Researcher: The target is an antibiotic biosynthesis monooxygenase from Desulfovibrio: MTSHVRVTAVLIALPGKSDAVKAAIETVVPHTRKEEGCIQYDPHRCTTDSNKFLFFEEWVSQDHLDAHLHQPHLLAFREKVSGLLAHAPEVLVWKPL

The starting binder is a nanobody: QVQLVESGGGLVQAGGSLRLSCAASGSIYSINIMGWYRQAPGKERELVAAITNAGNPSYADSVKGRFTISRDNAKNTVYLQMNSLKPEDTAVYYCNFIDIDDDGGRLSFDDYWGKGTPVTVSS

This is the structural model for those sequences.
């Protein structure tokens, strides 16, 4: 049975920085969706906390996720948001039940 | 902890070359990324090049074809060969090390930065 890799990433913007985080997300998403093995890469903004963002991700394999972590567009995104977030993003890998 | 020691910056005329190096020491996980960023006065810091411990490089569009990143895993050292330098390449160049830990499906990223090495390209 082939298992895709499912990932969530939670980002919390500093007060007053959420629009800059949103703009950075809008820039990185189309580049990421073009990557080999990217099945889903969907950002969300929390309805009760406009500073909170969630990525739901699905990748064909662990190797594809690993390649994603090294992409120039992701490295540039991480640098762009590093001063805009309240703390390091929470990144978790999930299995379906 | 990872410590980074940079060298190789300086003053060079346009069209010239420089080779930057950055040696990493300390505890290193099996997955890591070394790279170079630069910051010109009054500008945001920008990615120049990055390379994985497996040797897979990536480059910013502005330096493709002119700069080459490489690493020596035995020395945990990353190099940036900068050819055909232009005045717009003038900046402080920072070594970056990203150590990636996968703890049972929780990914954590530890970023380390060098102090920076100035590069000045005169016309």
């Amino acid at each position: 049975m082939t298992s895709h890799v499912r990932v969530t990433a939670v980002l919390i913007a500093l007060p007053g920085k959420s629009d800059a985080v949103k703009a950075a997300i809008e820039t990185v998403v189309p580049h990421t969706r073009k990557e080999e093995g990217c099945i889903q890469y969907d950002p969300h903004r929390c309805t009760t906390d406009s500073n909170k963002f969630l990525f739901f991700e699905e990748w064909v394999s662990q190797d594809h996720l690993d390649a994603h972590l090294h992409q120039p567009h992701l490295l540039a995104f991480r640098e762009k948001v590093s001063g805009l977030l309240a703390h390091a993003p929470e990144v978790l890998v999930w299995k379906p039940l | 902890q990872v410590q980074l020691v940079e060298s190789g910056g300086g003053l060079v005329q346009a069209g010239g070359s420089l080779r930057l190096s950055c040696a990493a020491s300390g505890s290193i996980y099996s997955i890591n990324i070394m790279g170079w960023y630069r910051q010109a006065p009054g500008k945001e810091r920008e990615l120049v090049a990055a390379i994985t411990n497996a040797g897979n490089p990536s480059y910013a569009d502005s330096v493709k074809g002119r700069f080459t990143i490489s690493r020596d895993n035995a020395k945990n050292t990353v190099y940036l060969q900068m050819n055909s330098l232009k005045p717009e390449d003038t900046a402080v160049y920072y070594c970056n090390f990203i150590d990636i830990d996968d703890d049972g499906g929780r990914l954590s990223f530890d970023d380390y930065w060098g102090k920076g090495t100035p590069v000045t390209v005169s016309s």

Where do they meet?

Modeller: The site spans helical target residues from Q62 to E79 and a strand from E90 to V93. The nanobody's CDR3 pairs with that strand and reaches L69 and R78, CDR1 and CDR2 flank H70, and the framework covers P72, L75 and E79. Numbering is sequential along each chain, without an antibody scheme. All structures and outcomes here are computed predictions, and none is a measurement.

Researcher: What does Y59D/F109R do to the nanobody?

Modeller: It ranks worse than the start. Binder F109 lies against target L69, R78 and V91, while Y59 only grazes target P72. The mutant cannot be placed reliably. Arginine may suit that greasy, positively charged patch poorly, but either substitution could be responsible.

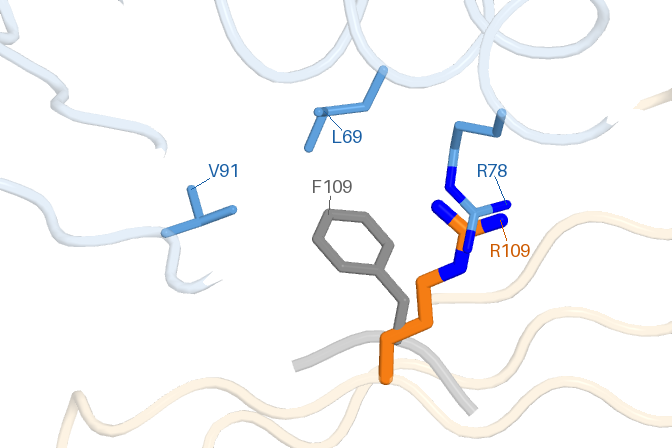
F109R is overlaid on the earlier pose near L69, R78 and V91, with the old side chain gray, the new orange and target residues blue. The close-ups each come from a single predicted structure, whose polar contacts are dashed; the text goes by what most predictions agree on, which may be fewer bonds.

Researcher: And G105W/F109Q?

Modeller: This ranks worse too, with no dependable pose. Binder G105 originally forms a backbone hydrogen bond with target V93. Tryptophan may restrict the loop there, while glutamine gives up the aromatic surface of F109.

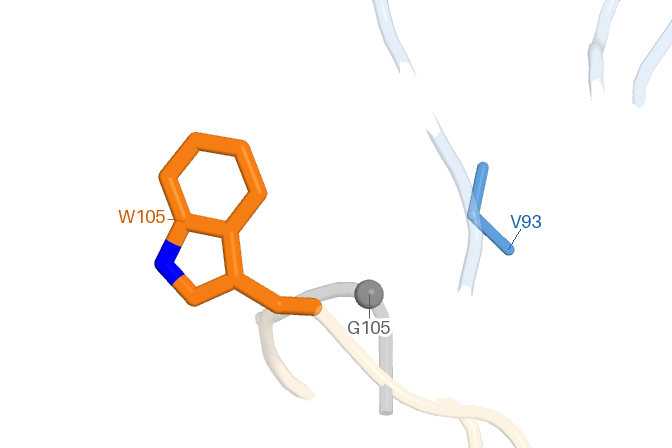
G105W is shown beside target V93.

Researcher: What about I31V/S58M?

Modeller: The mutant ranks worse. Binder I31 skims target H70, and S58 rests against target P72. The new contacts are uncertain, though methionine may be too long to sit beside the proline.

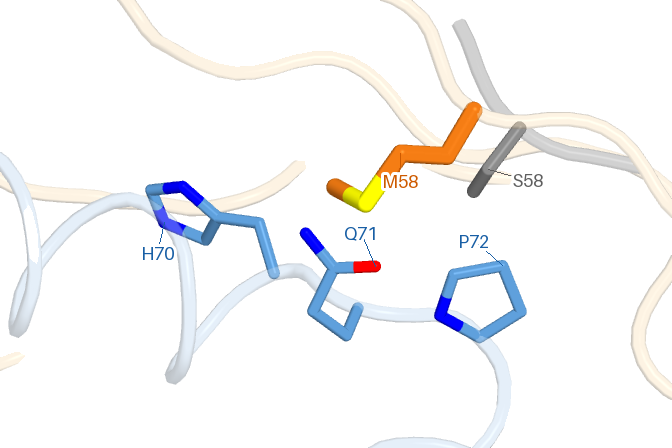
S58M is shown with target H70, Q71 and P72.

Researcher: How does I33L/G105W fare?

Modeller: It ranks worse, and its placement is unclear. Binder I33 touches target H70. Leucine keeps the hydrophobicity but changes the branching, which could spoil the fit; losing glycine beside target V93 could equally be the cause.

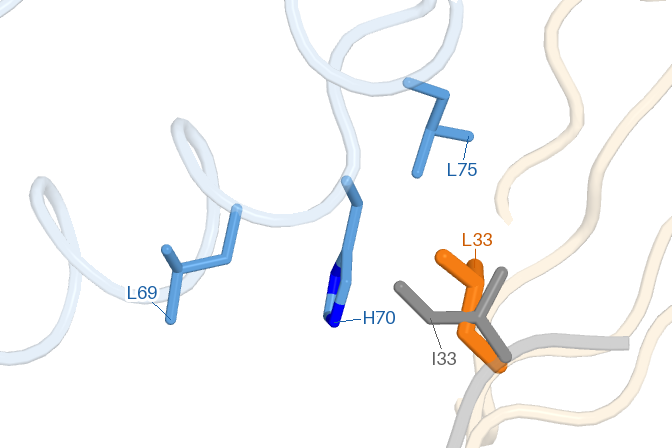
I33L is overlaid on the earlier pose near target L69, H70 and L75.

Researcher: And L107A/D111E?

Modeller: That pair ranks worse, without a reliable pose. Binder L107 pairs its backbone with target V91 and leans on V91 and V93, while binder D111 forms a salt bridge with target R78. Alanine probably sacrifices nonpolar contact, and the longer glutamate may misplace the charge.

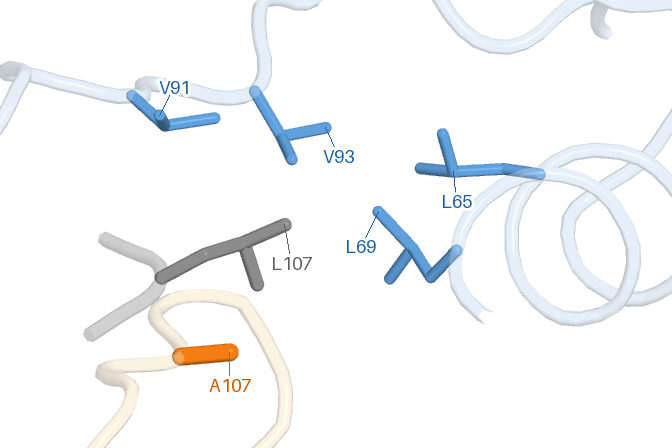
L107A is overlaid on the earlier pose among target L65, L69, V91 and V93.

Researcher: What happens with R106Y/L107Y?

Modeller: The ranking is worse. Binder R106 lies along target L92, with L107 next to it on the same strand. The tyrosines may disturb that pairing, but the model settles on no trustworthy arrangement.

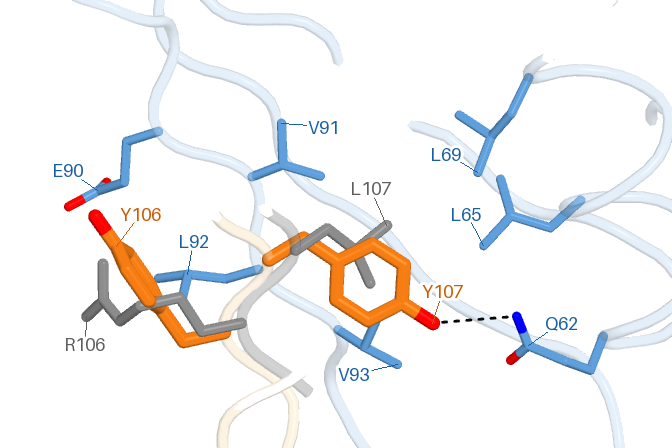
R106Y/L107Y is shown along target E90, V91, L92 and V93.

Researcher: And I33Q/L107F?

Modeller: It also ranks worse, with its position unresolved. Glutamine makes the contact with target H70 polar, and phenylalanine replaces the leucine beside target V91 and V93 with a rigid ring. Either might impair the fit.

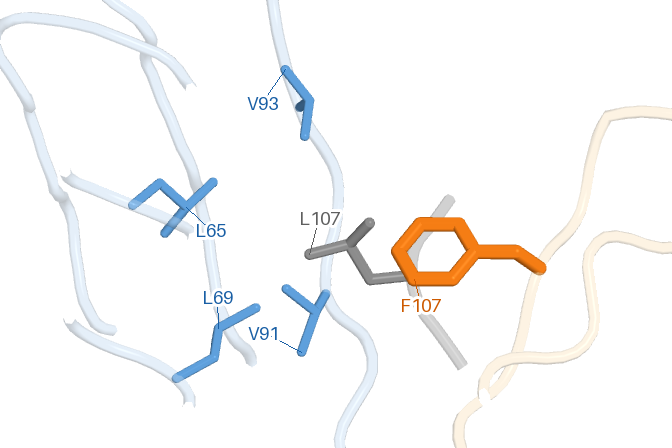
L107F is overlaid on the earlier pose near target L65, L69, V91 and V93.

Researcher: What about G105L/F109N?

Modeller: This ranks worse, so the start remains the current lead. No clear pose emerges. Leucine may constrain the backbone facing target V93, and small, polar asparagine seems a poor cover for target L69 and V91.

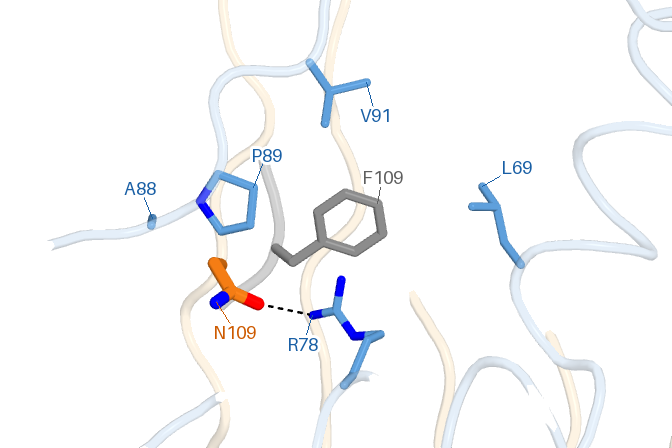
F109N is shown near target L69, R78 and V91.

Researcher: How does Y29F/S58V fare?

Modeller: It ranks better and becomes the current lead. Binder V58 keeps the contact with target P72, and a compact nonpolar group plausibly suits that ring. Position 29 has no consistent target contact before or after, though its contribution cannot be excluded. Elsewhere, binder I100 reaches target L69, and binder Y37 loses target E79.

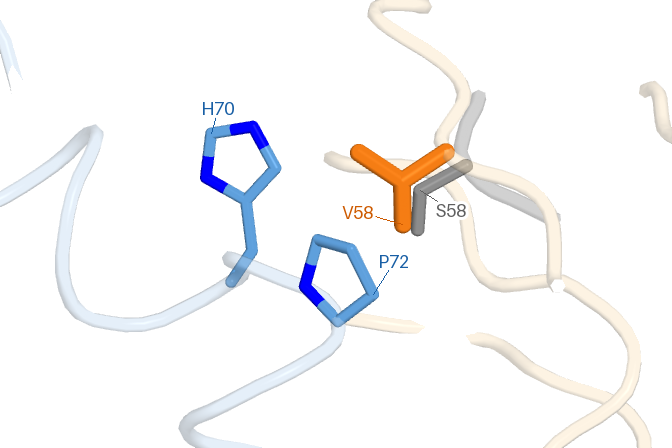
S58V is shown beside target H70 and P72.

Researcher: What does G105E/D111Q do to that lead?

Modeller: It ranks far worse and cannot be positioned reliably. Neutral glutamine cannot preserve the salt bridge to target R78, and glutamate may disturb the backbone bond to target V93.

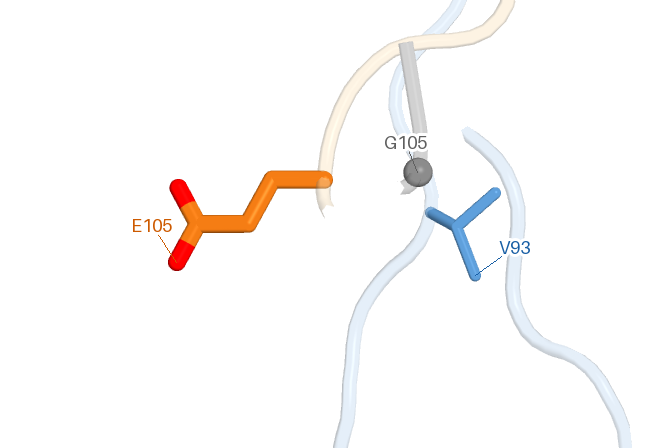
G105E is shown beside target V93.

Researcher: And A50L/D111E?

Modeller: This mutant ranks far worse, with uncertain geometry. Binder A50 just reaches target L75, so leucine might crowd that spot. D111E keeps the charge facing target R78, but may again have the wrong reach.

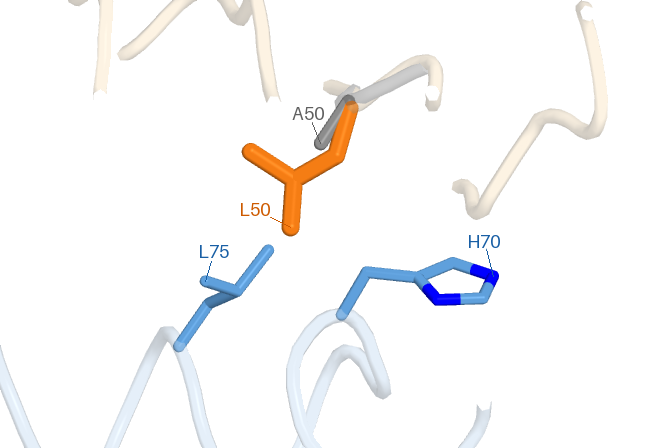
A50L is overlaid on the earlier pose near target H70 and L75.

Researcher: What about I98D/G105V?

Modeller: The ranking is far worse, and no convincing pose results. Binder I98 brushes target L75 and R78. Aspartate there may be costly to shield from water, while valine could stiffen the loop opposite target V93.

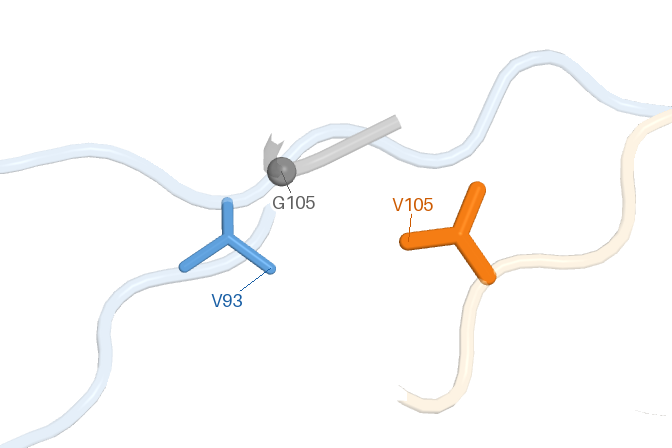
G105V is overlaid on the earlier pose beside target V93.

Researcher: And I31K/S108T?

Modeller: It ranks far better, and both substitutions carry forward. In the previous lead, binder I31 has no lasting target contact, whereas K31 rests against target D66 and forms a salt bridge with it. That charge pairing is a likely explanation, since position 108 stays without a steady partner, but the substitutions are not separated. Binder I33 also gains target L69 as I100 loses it. Target H70 gains contact with binder V58 and a backbone hydrogen bond from binder N56.

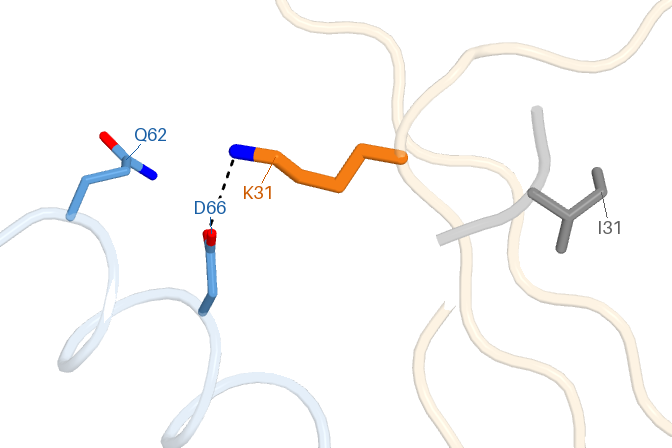
I31K is shown near target Q62 and D66, with the old binder overlaid on the new pose.

Researcher: What happens with A54K/D110T?

Modeller: The pair ranks better and becomes the current lead. Binder A54 has no regular partner, while K54 lightly touches target D63. Position 110 makes no steady contact either way. Both substitutions make the binder more positive, which may suit the acidic D63 and D66, but the contacts alone explain little.

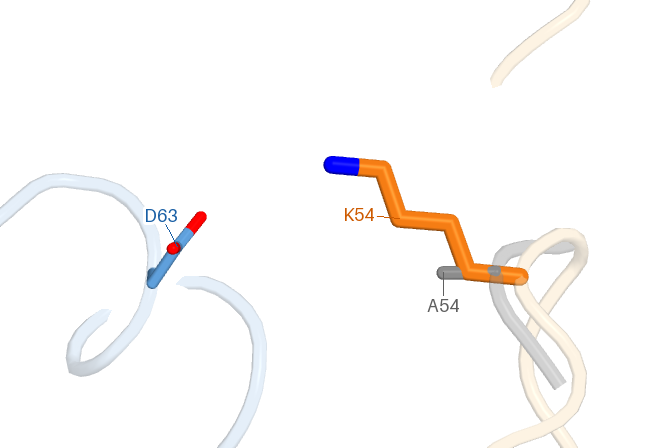
A54K is shown near target D63.

Researcher: How about I98E/I100A?

Modeller: It ranks far worse, leaving the placement in doubt. In the current lead, binder I98 lies against target R78 and binder I100 grazes target L69. As with aspartate, an acid near the arginine brings no evident benefit, so nonpolar bulk may matter more here.

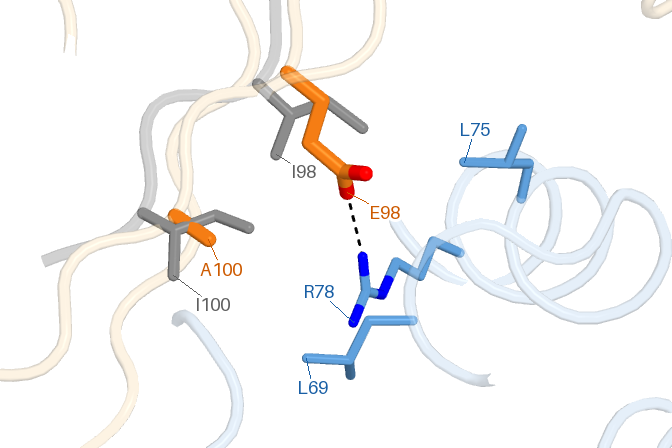
I98E/I100A is shown with target L69, L75 and R78.

Researcher: And N56H/L107W?

Modeller: This ranks worse. Binder H56 retains the backbone hydrogen bond to target H70. W107 keeps leucine's bond and contact with target V91 and adds L65, L69 and V93. These contacts do not explain the decline; touching more of the target need not improve a design.

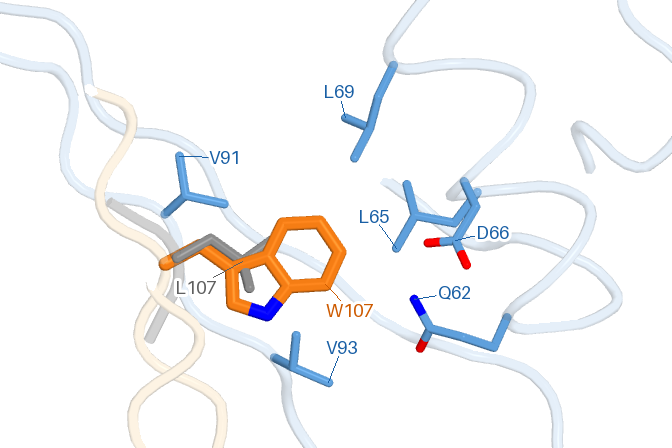
L107W is shown among target L65, L69, V91 and V93.

Researcher: What about P57R/F109Y?

Modeller: The mutant ranks far worse. Binder Y109 keeps target L69 and V91 and adds R78, while R57 loses proline's faint contact with target H70. Binder N56 now touches H70 without its backbone hydrogen bond. Binder Y37 gains a hydrogen bond to the target L75 backbone, and binder K54 a salt bridge to target D66. Removing proline may loosen CDR2, or the tyrosine hydroxyl may be poorly accommodated.

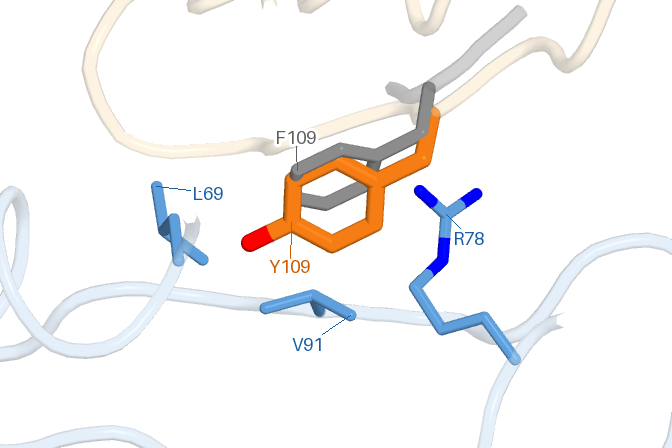
F109Y is shown with target L69, R78 and V91.

Researcher: And I33R/A50I?

Modeller: It ranks far worse, with no dependable arrangement. Binder I33 sits against target L69 and H70, and binder A50 skims target H70 and L75. Added charge and bulk may both be hard to fit there.

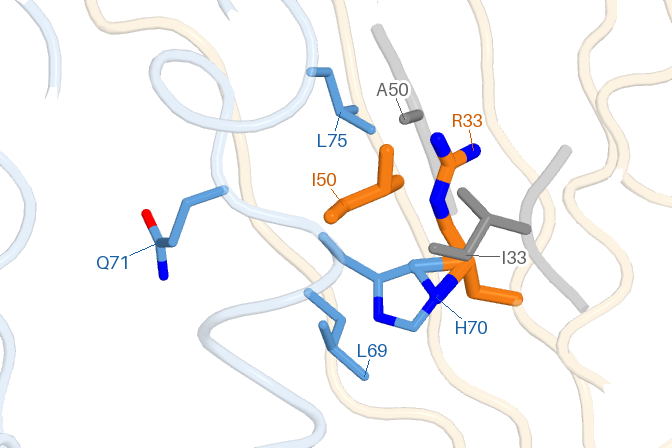
I33R/A50I is shown near target L69, H70, Q71 and L75.

Researcher: Which design is best overall?

Modeller: The one carrying Y29F/I31K/A54K/S58V/S108T/D110T, which ranks far better than the start and has a confidently predicted interface: QVQLVESGGGLVQAGGSLRLSCAASGSIFSKNIMGWYRQAPGKERELVAAITNKGNPVYADSVKGRFTISRDNAKNTVYLQMNSLKPEDTAVYYCNFIDIDDDGGRLTFTDYWGKGTPVTVSS

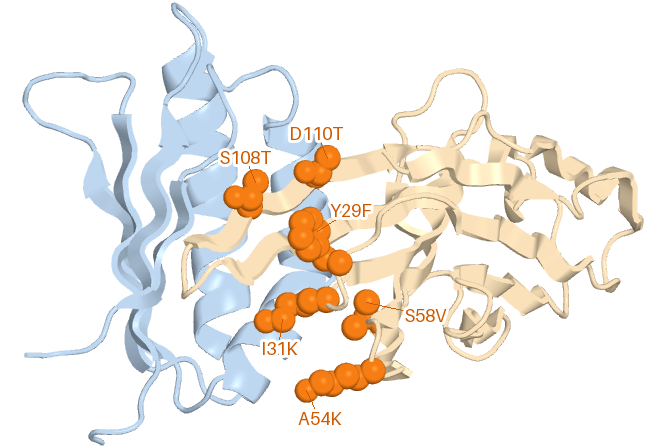
The final complex shows the target in pale blue and the binder in pale orange, with side chains that differ from the start as orange spheres.

Researcher: What does this target want from a binder?

Modeller: The predictions favor a nonpolar center bordered by complementary charges. Because substitutions come in pairs, individual preferences remain inferences. In the center, they favor binder I33 against target L69 and H70, compact V58 against H70 and P72, and F109 against L69 and V91. Binder L47 covers target P72 and L75, and hydrophobic I98 lies along target R78.

Backbone bonds join binder G105 and L107 to target V93 and V91, where glycine and leucine appear preferable, and binder N56 to target H70. Around these, binder K31, R45, R106 and D111 form salt bridges with target D66, E79, E90 and R78, respectively. Lysine at binder position 54 may help too.

The predictions disfavor mutants that replace binder G105, I33, F109 or D111, resize L107, enlarge A50 or put an acid at 98. Predicted gains come with changes at positions that are loosely engaged or hold a small side chain, leaving the central hydrophobic residues and strand pairing intact.